# Redesigning a minibinder against UPF0122 protein SAMN02910264_01909

The target is UPF0122 protein SAMN02910264_01909, from Eubacteriales.

Target sequence: MREKSVRTDLLLDFYGNLLTPKMRRTCESYYNDDLTLAEIAESEGISRQGVHDTVKRAEKQLEEYEEKLGLLKLFEMQQAKAKIALEHIKSGDTDKAAKELEELIEEM

Starting binder: SDERREIIAAMRRHVRRIRRNPANAEDYFKRFIILQPLAVRLRARMIIKALLARREDDDDDDDLLDDDDDDDDDDD

A model of the two together, with the target as the first chain:
């Protein structure tokens, strides 16, 4: 939990505006700035338990938004298609590369 | 919206150039891949902005219901 999560960073980038401003600031402090719960509590003038509860609620909301909207999953699938296309380019098969990238664009 | 459309058009041009120019395809792919996350994020922000705008306009606008909000009743 204390380790920075690339998944949560991306979820905050996609869905952070759906959180309350307080929840967003607290999550960004914890995940993006690597502050401890105690440091955030002191900075925000609330208890350490309050910070913990805010982070947990925000994490749940972010995952619920992703379950309904799937923006992170789509982004990851598109990055995987781009990697496959690059492999085709390097092997000289630009037709297969173009087909992968055309599919990526159509899914955007 | 116009910004996203222009980005997608540029991405399509790079794909055509990749197919037609094998010797330069990696250069065109680099131009394509820089644009891809921007286009995705612009679409995501458009979706989120639309959701937020409906929250702010009117809470008595029931034509946007997902059937689980505006009715404070549980399913008795």
């Amino acid at each position: 939990m204390r380790e920075k999560s690339v998944r949560t960073d991306l979820l905050l980038d996609f869905y952070g505006n759906l959180l309350t401003p307080k929840m967003r600031r607290t999550c960004e402090s914890y995940y993006n700035d690597d502050l401890t719960l105690a440091e955030i509590a002191e900075s925000e003038g609330i208890s350490r338990q309050g910070v913990h509860d805010t982070v947990k609620r925000a994490e749940k909301q972010l995952e619920e938004y992703e379950e309904k909207l799937g923006l992170l999953k789509l982004f990851e699938m598109q990055q995987a298609k781009a990697k496959i296309a690059l492999e085709h380019i390097k092997s000289g098969d630009t037709d297969k590369a173009a087909k992968e990238l055309e599919e990526l664009i159509e899914e955007m | 919206s116009d910004e996203r459309r222009e980005i997608i058009a540029a991405m399509r041009r790079h794909v055509r150039r990749i197919r037609r120019n094998p010797a330069n395809a990696e250069d065109y792919f680099k131009r394509f891949i820089i644009l891809q996350p921007l286009a995705v994020r612009l679409r995501a922000r458009m979706i989120i902005k639309a959701l937020l705008a409906r929250r702010e306009d009117d809470d008595d606008d029931d034509d946007l219901l997902d059937d689980d909000d505006d009715d404070d009743d549980d399913d008795d």

Every structure and every effect on binding described here is computed rather than measured.

## The middle of the binder's second helix

The first mutant carries F29T and I47L, and its predicted affinity is about level with that of the starting binder, which is the reference until a mutant improves on it. Both positions lie in helix 2. The ring of binder F29 rests against target A82, L86, I89 and L101, whereas the small, polar threonine reaches only L86 and I89. Either side chain at position 47 just grazes target L71. Binder I18, R19 and P22 also lose contacts, while I33 and Q36 gain packing against target A82 and Q78, which may compensate. Neither substitution is kept.

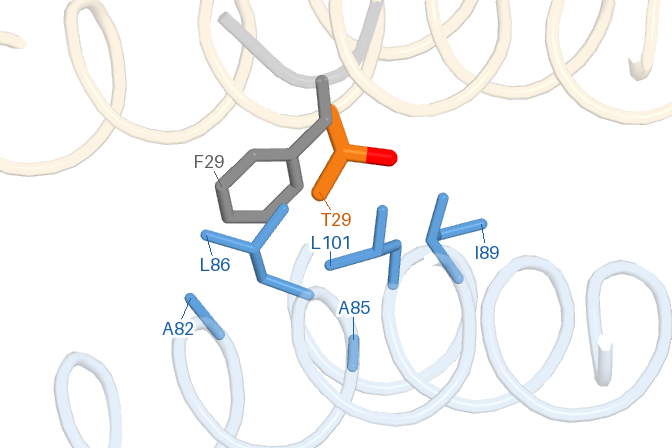
F29T beside target A82, A85, L86, I89 and L101, with the old side chain in gray, the new one in orange and the target's residues in blue. The close-ups each come from a single predicted structure, whose polar contacts are dashed; the text counts only contacts that most of the models share.

With F32E, about a turn farther along helix 2, predicted affinity falls sharply. In the reference, binder F32 sits against target L101, L104 and I105, all hydrophobic. The mutant cannot be placed reliably on the target, so there are no new contacts to read. A likely explanation is that glutamate both removes the ring's packing and brings a charge to a surface that cannot replace the water around it. F32 stays.

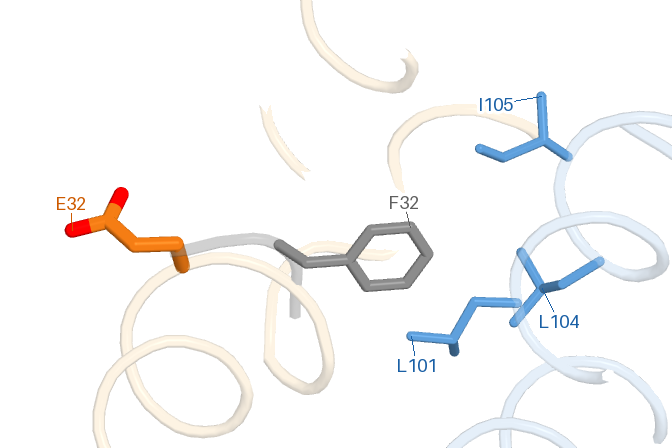
F32E laid onto the reference pose, with target L101, L104 and I105.

Another turn along comes Q36W, and predicted affinity rises. The binder's glutamine makes a hydrogen bond to target Q78. Tryptophan, whose ring carries an NH donor, also bonds to Q78 and spreads its broad surface over target F75, Q78, Q79, L104 and M108. Elsewhere, binder R55 gains a hydrogen bond to target Y65, binder R4 and R43 lose theirs to the backbone of target M108, and binder P37 leaves target F75. The added packing seems to outweigh these losses, and this mutant becomes the reference.

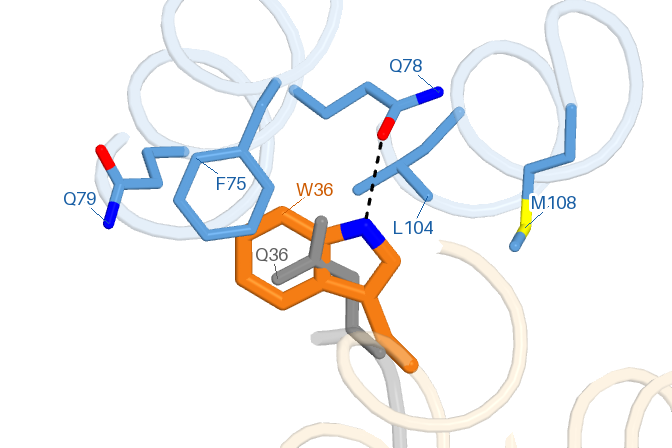
Q36W among target F75, Q78, Q79, L104 and M108.

## Along the second helix and into the tail

Pairing R41N with D75Y makes predicted affinity fall. Binder R41, in helix 2, forms a salt bridge with target D13, which the shorter, uncharged asparagine hardly reaches. Position 75, in the binder's acidic tail, has no lasting contact as either aspartate or tyrosine. The lost charge pair is the more plausible cause, although the two substitutions are not tested separately. Both are dropped.

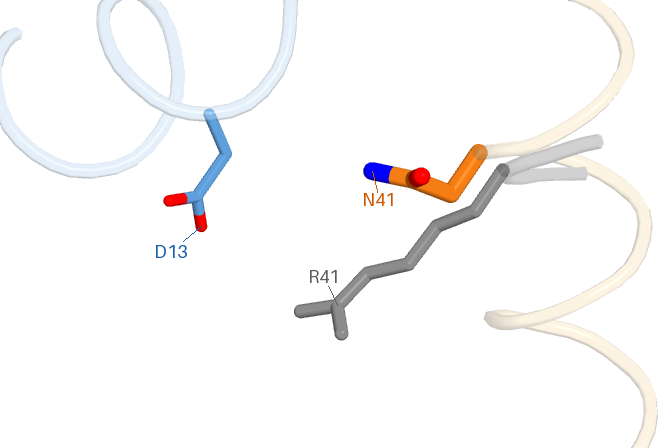
R41N and target D13.

Predicted affinity falls with L52F, later in helix 2. The binder's leucine nestles against target L18, but phenylalanine only brushes it, and the hydrogen bond from binder R55 to target Y65 disappears. A larger hydrophobic residue does not automatically bury more surface: the flat, rigid ring may simply fit this spot less well than a branched chain. The reference keeps L52.

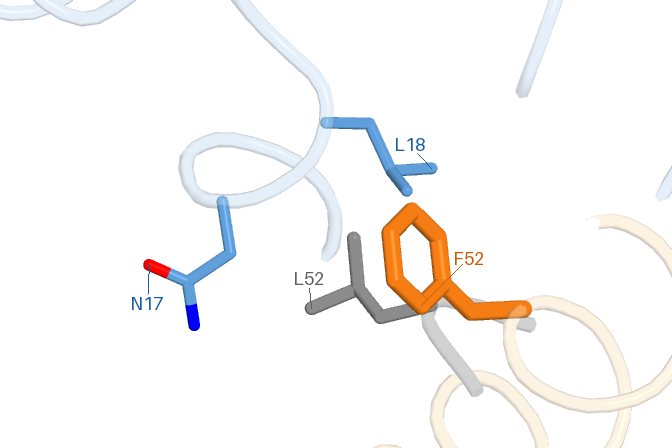
L52F next to target N17 and L18.

The next mutant combines A39G and D67P, and its predicted affinity falls. In helix 2, the methyl group of binder A39 lies against target M108, a contact that nearly vanishes with glycine. Binder W36 also loses its hydrogen bond to target Q78. Since glycine tends to loosen helices, it may disturb its neighbours as well as remove packing. In the tail, proline gives up the faint contact between binder D67 and target K22, so it could share responsibility. Neither is carried forward.

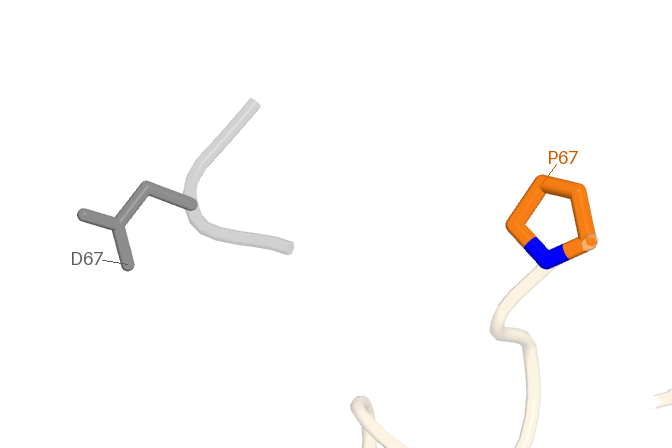
D67P, with the old binder laid onto the new pose and no target residue near enough to draw.

When V40F and D68V are made together, predicted affinity rises. Binder V40, a turn beyond W36, touches target F14 and F75. Phenylalanine keeps both and extends to target L71, L74 and Q78, while binder A44 shifts from target F14 to L71. A large ring plausibly fills this aromatic and leucine-lined site more completely than valine can. Tail position 68 makes no stable contact before or after, so the contacts point to V40F without isolating its effect. Both substitutions join Q36W in the reference.

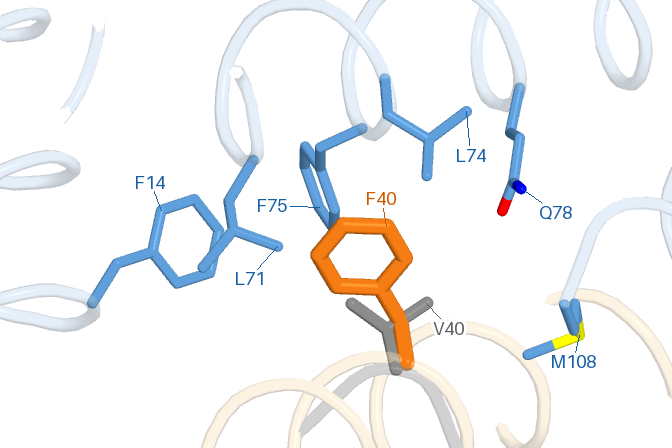
V40F surrounded by target F14, L71, L74, F75, Q78 and M108.

## The first helix and its neighbours

I8L with F29L leaves predicted affinity essentially unchanged. Binder position 8, in helix 1, is at the fringe of the interface: isoleucine skims target I105, and leucine skims both I105 and M108. At position 29, leucine holds on to target L86, I89 and L101 but gives up A82, which binder I33 picks up. Together with the earlier threonine mutant, this suggests that position 29 does not require a ring. The reference is retained.

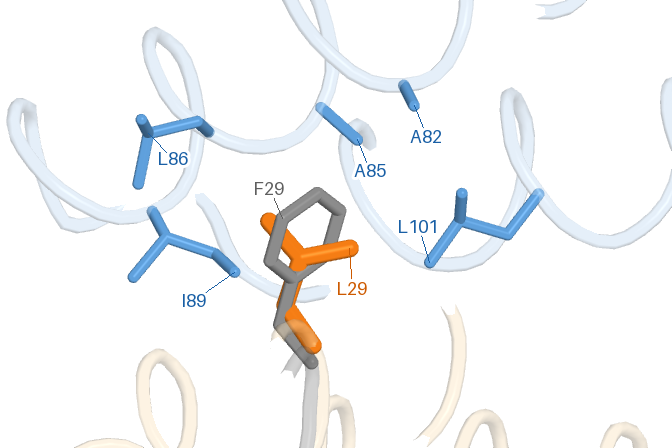
F29L with target A82, A85, L86, I89 and L101.

I8L appears again, now with D61E, and predicted affinity holds steady. Binder L8 has the same glancing contacts with target I105 and M108. Position 61, late in helix 2, keeps its negative charge and finds no regular partner on the target. A hydrogen bond appears between binder R4 and the backbone of target M108, without evident benefit. Neither substitution is adopted.

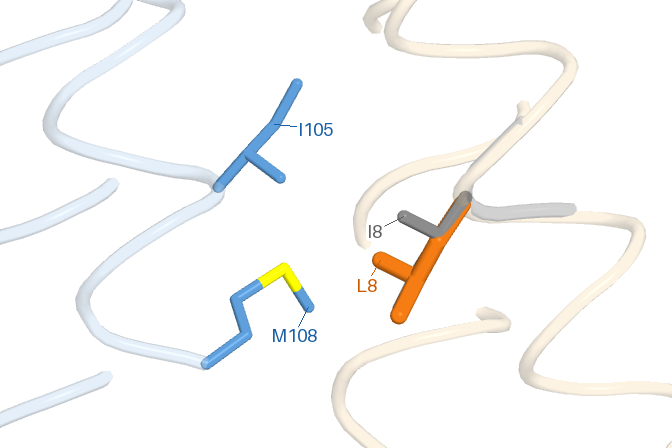
I8L near target I105 and M108.

## The acidic end and the central hydrophobic site

Predicted affinity scarcely moves with D69G. This tail position does not settle against the target as either residue, which probably explains why its charge can go at little cost. Binder R55 stops packing against target L18, but that too appears to be tolerated. The reference keeps D69.

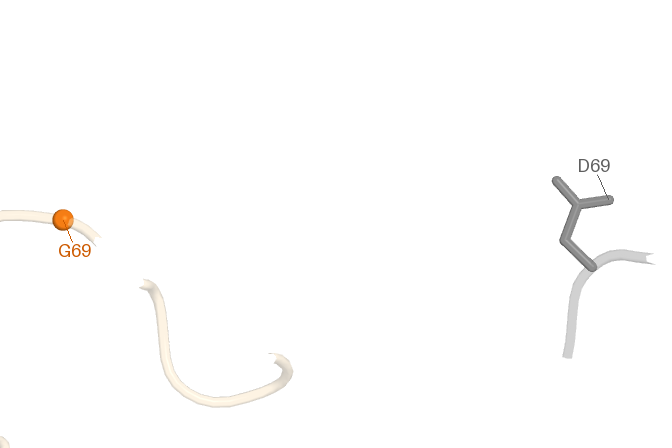
D69G, with the old binder superposed on the new pose and no target residue within drawing range.

For I33V with F40M, both in helix 2, predicted affinity falls. Methionine at binder position 40 still meets target L71 and L74 but loses F14, F75 and Q78. Binder A44 moves back from target L71 to F14. A slender, flexible chain seems a poor replacement for a ring lying against other rings. Shortening binder I33 also removes a light touch on target A82 and may contribute. The mutant is set aside.

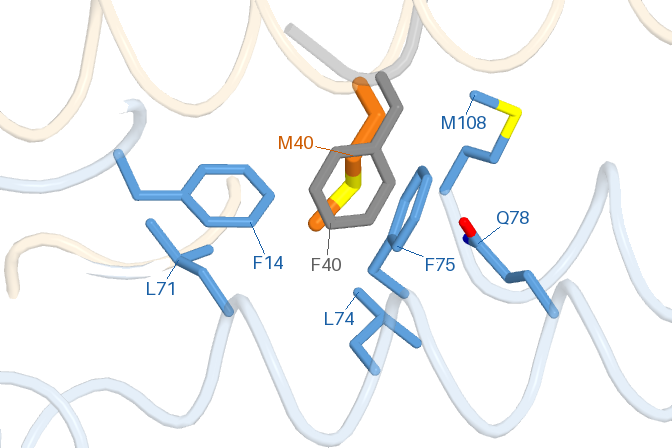
F40M amid target F14, L71, L74, F75, Q78 and M108.

The pair D59L and D61E brings no real change in predicted affinity. Both sit in the acidic end of helix 2, and neither engages the target consistently, so the new leucine apparently has no target surface to cover. Elsewhere, binder R43 gains a hydrogen bond to the backbone of target M108, while binder R55 loses its hold on target L18. Both aspartates remain in the reference.

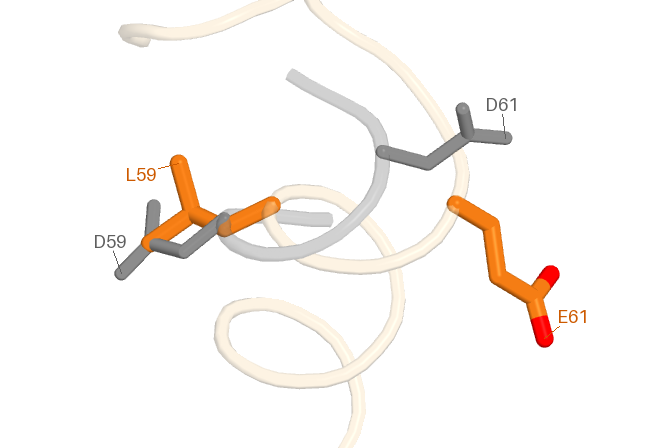
D59L and D61E, with no target residue close enough to show.

## Across both helices and the tail

In helix 1, I18M and R19K together leave predicted affinity about where it is. Binder I18 contacts target I89, and the longer methionine adds target T94 and L101. Lysine at position 19 preserves arginine's packing against target A98 and its salt bridge to E102, but loses the bridge to target D95 and the backbone hydrogen bond to T94. The gains and losses may cancel, or each may be small; this mutant cannot tell us which. Neither substitution is taken up.

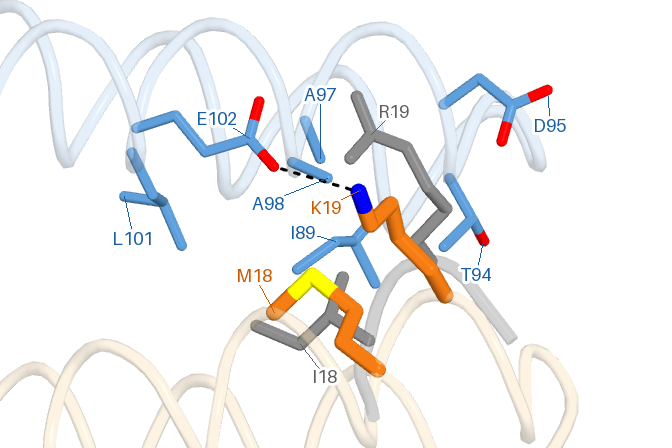
I18M and R19K facing target I89, T94, D95, A98, L101 and E102.

Combining I8E with F40L makes predicted affinity fall steeply. Leucine at binder position 40 retains target F14, L74 and F75 but no longer reaches L71 or Q78. Glutamate at position 8 trades a marginal contact with target I105 for one with M108, putting a charge near hydrophobic surface. A less well filled site and an unfavourable charge could both matter, though these modest contact changes do not fully explain the size of the fall. I8 and F40 stay.

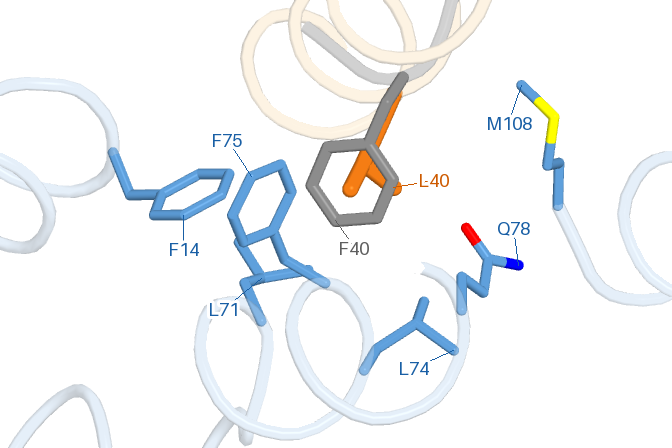
F40L with target F14, L71, L74, F75, Q78 and M108.

F40G is made alone, and predicted affinity falls far below the reference. Without a side chain, binder position 40 loses its packing against target F14, L71, L74, F75 and Q78, leaving only a trace of contact with M108. Glycine may destabilize the helix too. Because nothing else is substituted, this mutant shows directly that the prediction depends on position 40, and phenylalanine is kept.

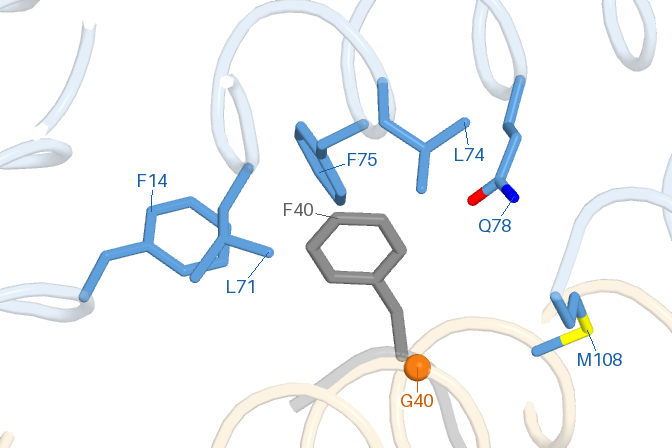
F40G and target F14, L71, L74, F75, Q78 and M108.

At the binder's C terminus, D76Q has no appreciable effect on predicted affinity. Neither aspartate nor glutamine forms a persistent contact with the target, consistent with a tail that contributes little to the interface. The reference is unchanged.

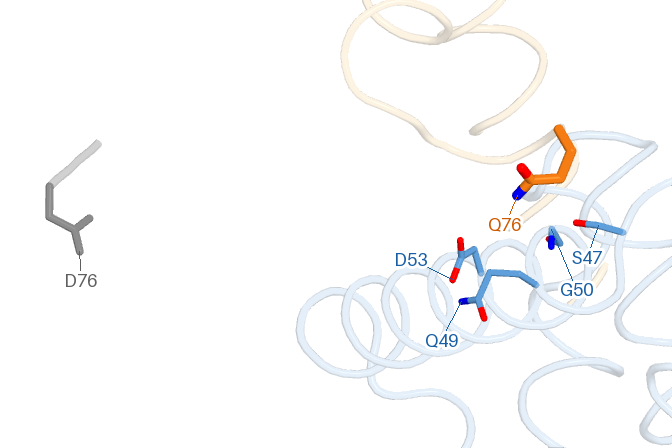
D76Q, with the old binder laid onto the new pose, near target S47, Q49, G50 and D53.

## The interface as a whole

The best design carries Q36W, V40F and D68V. Its predicted affinity is far above that of the starting binder, and its interface is modelled with confidence.

Final binder: SDERREIIAAMRRHVRRIRRNPANAEDYFKRFIILWPLAFRLRARMIIKALLARREDDDDDDDLLDDVDDDDDDDD

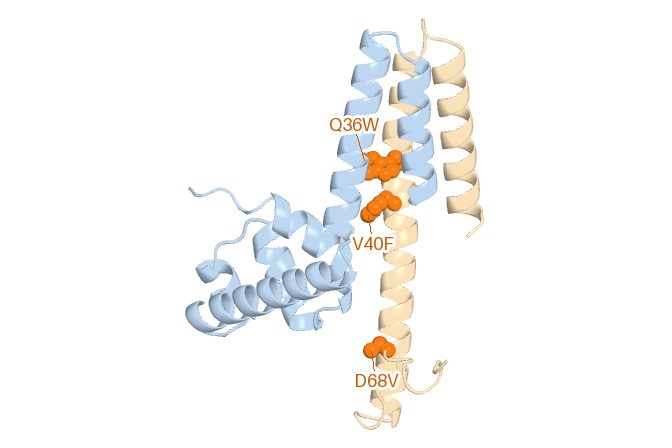
The final complex, with the target in pale blue, the binder in pale orange and the side chains that differ from the start as orange spheres.

The predictions favor a stripe of aromatic residues along one face of the binder's second helix. F32 covers target L101, L104 and I105; W36 spans target F75 and M108 while hydrogen bonding to Q78; and F40 fills the site lined by target F14, L71, L74 and F75. Around this stripe, they favor keeping binder A39 against target M108, binder R41 opposite target D13 and binder L52 against target L18, although the evidence for A39 and R41 comes from paired substitutions.

Binder position 29 appears to accept smaller side chains, positions 8, 18 and 19 tolerate conservative changes, and the acidic end shows no clear preference. What the predictions suggest avoiding is a negative charge at position 32 and possibly at 8, a smaller or nonaromatic residue at 40, glycine in the contacting part of helix 2, loss of the positive charge at 41, and phenylalanine at 52.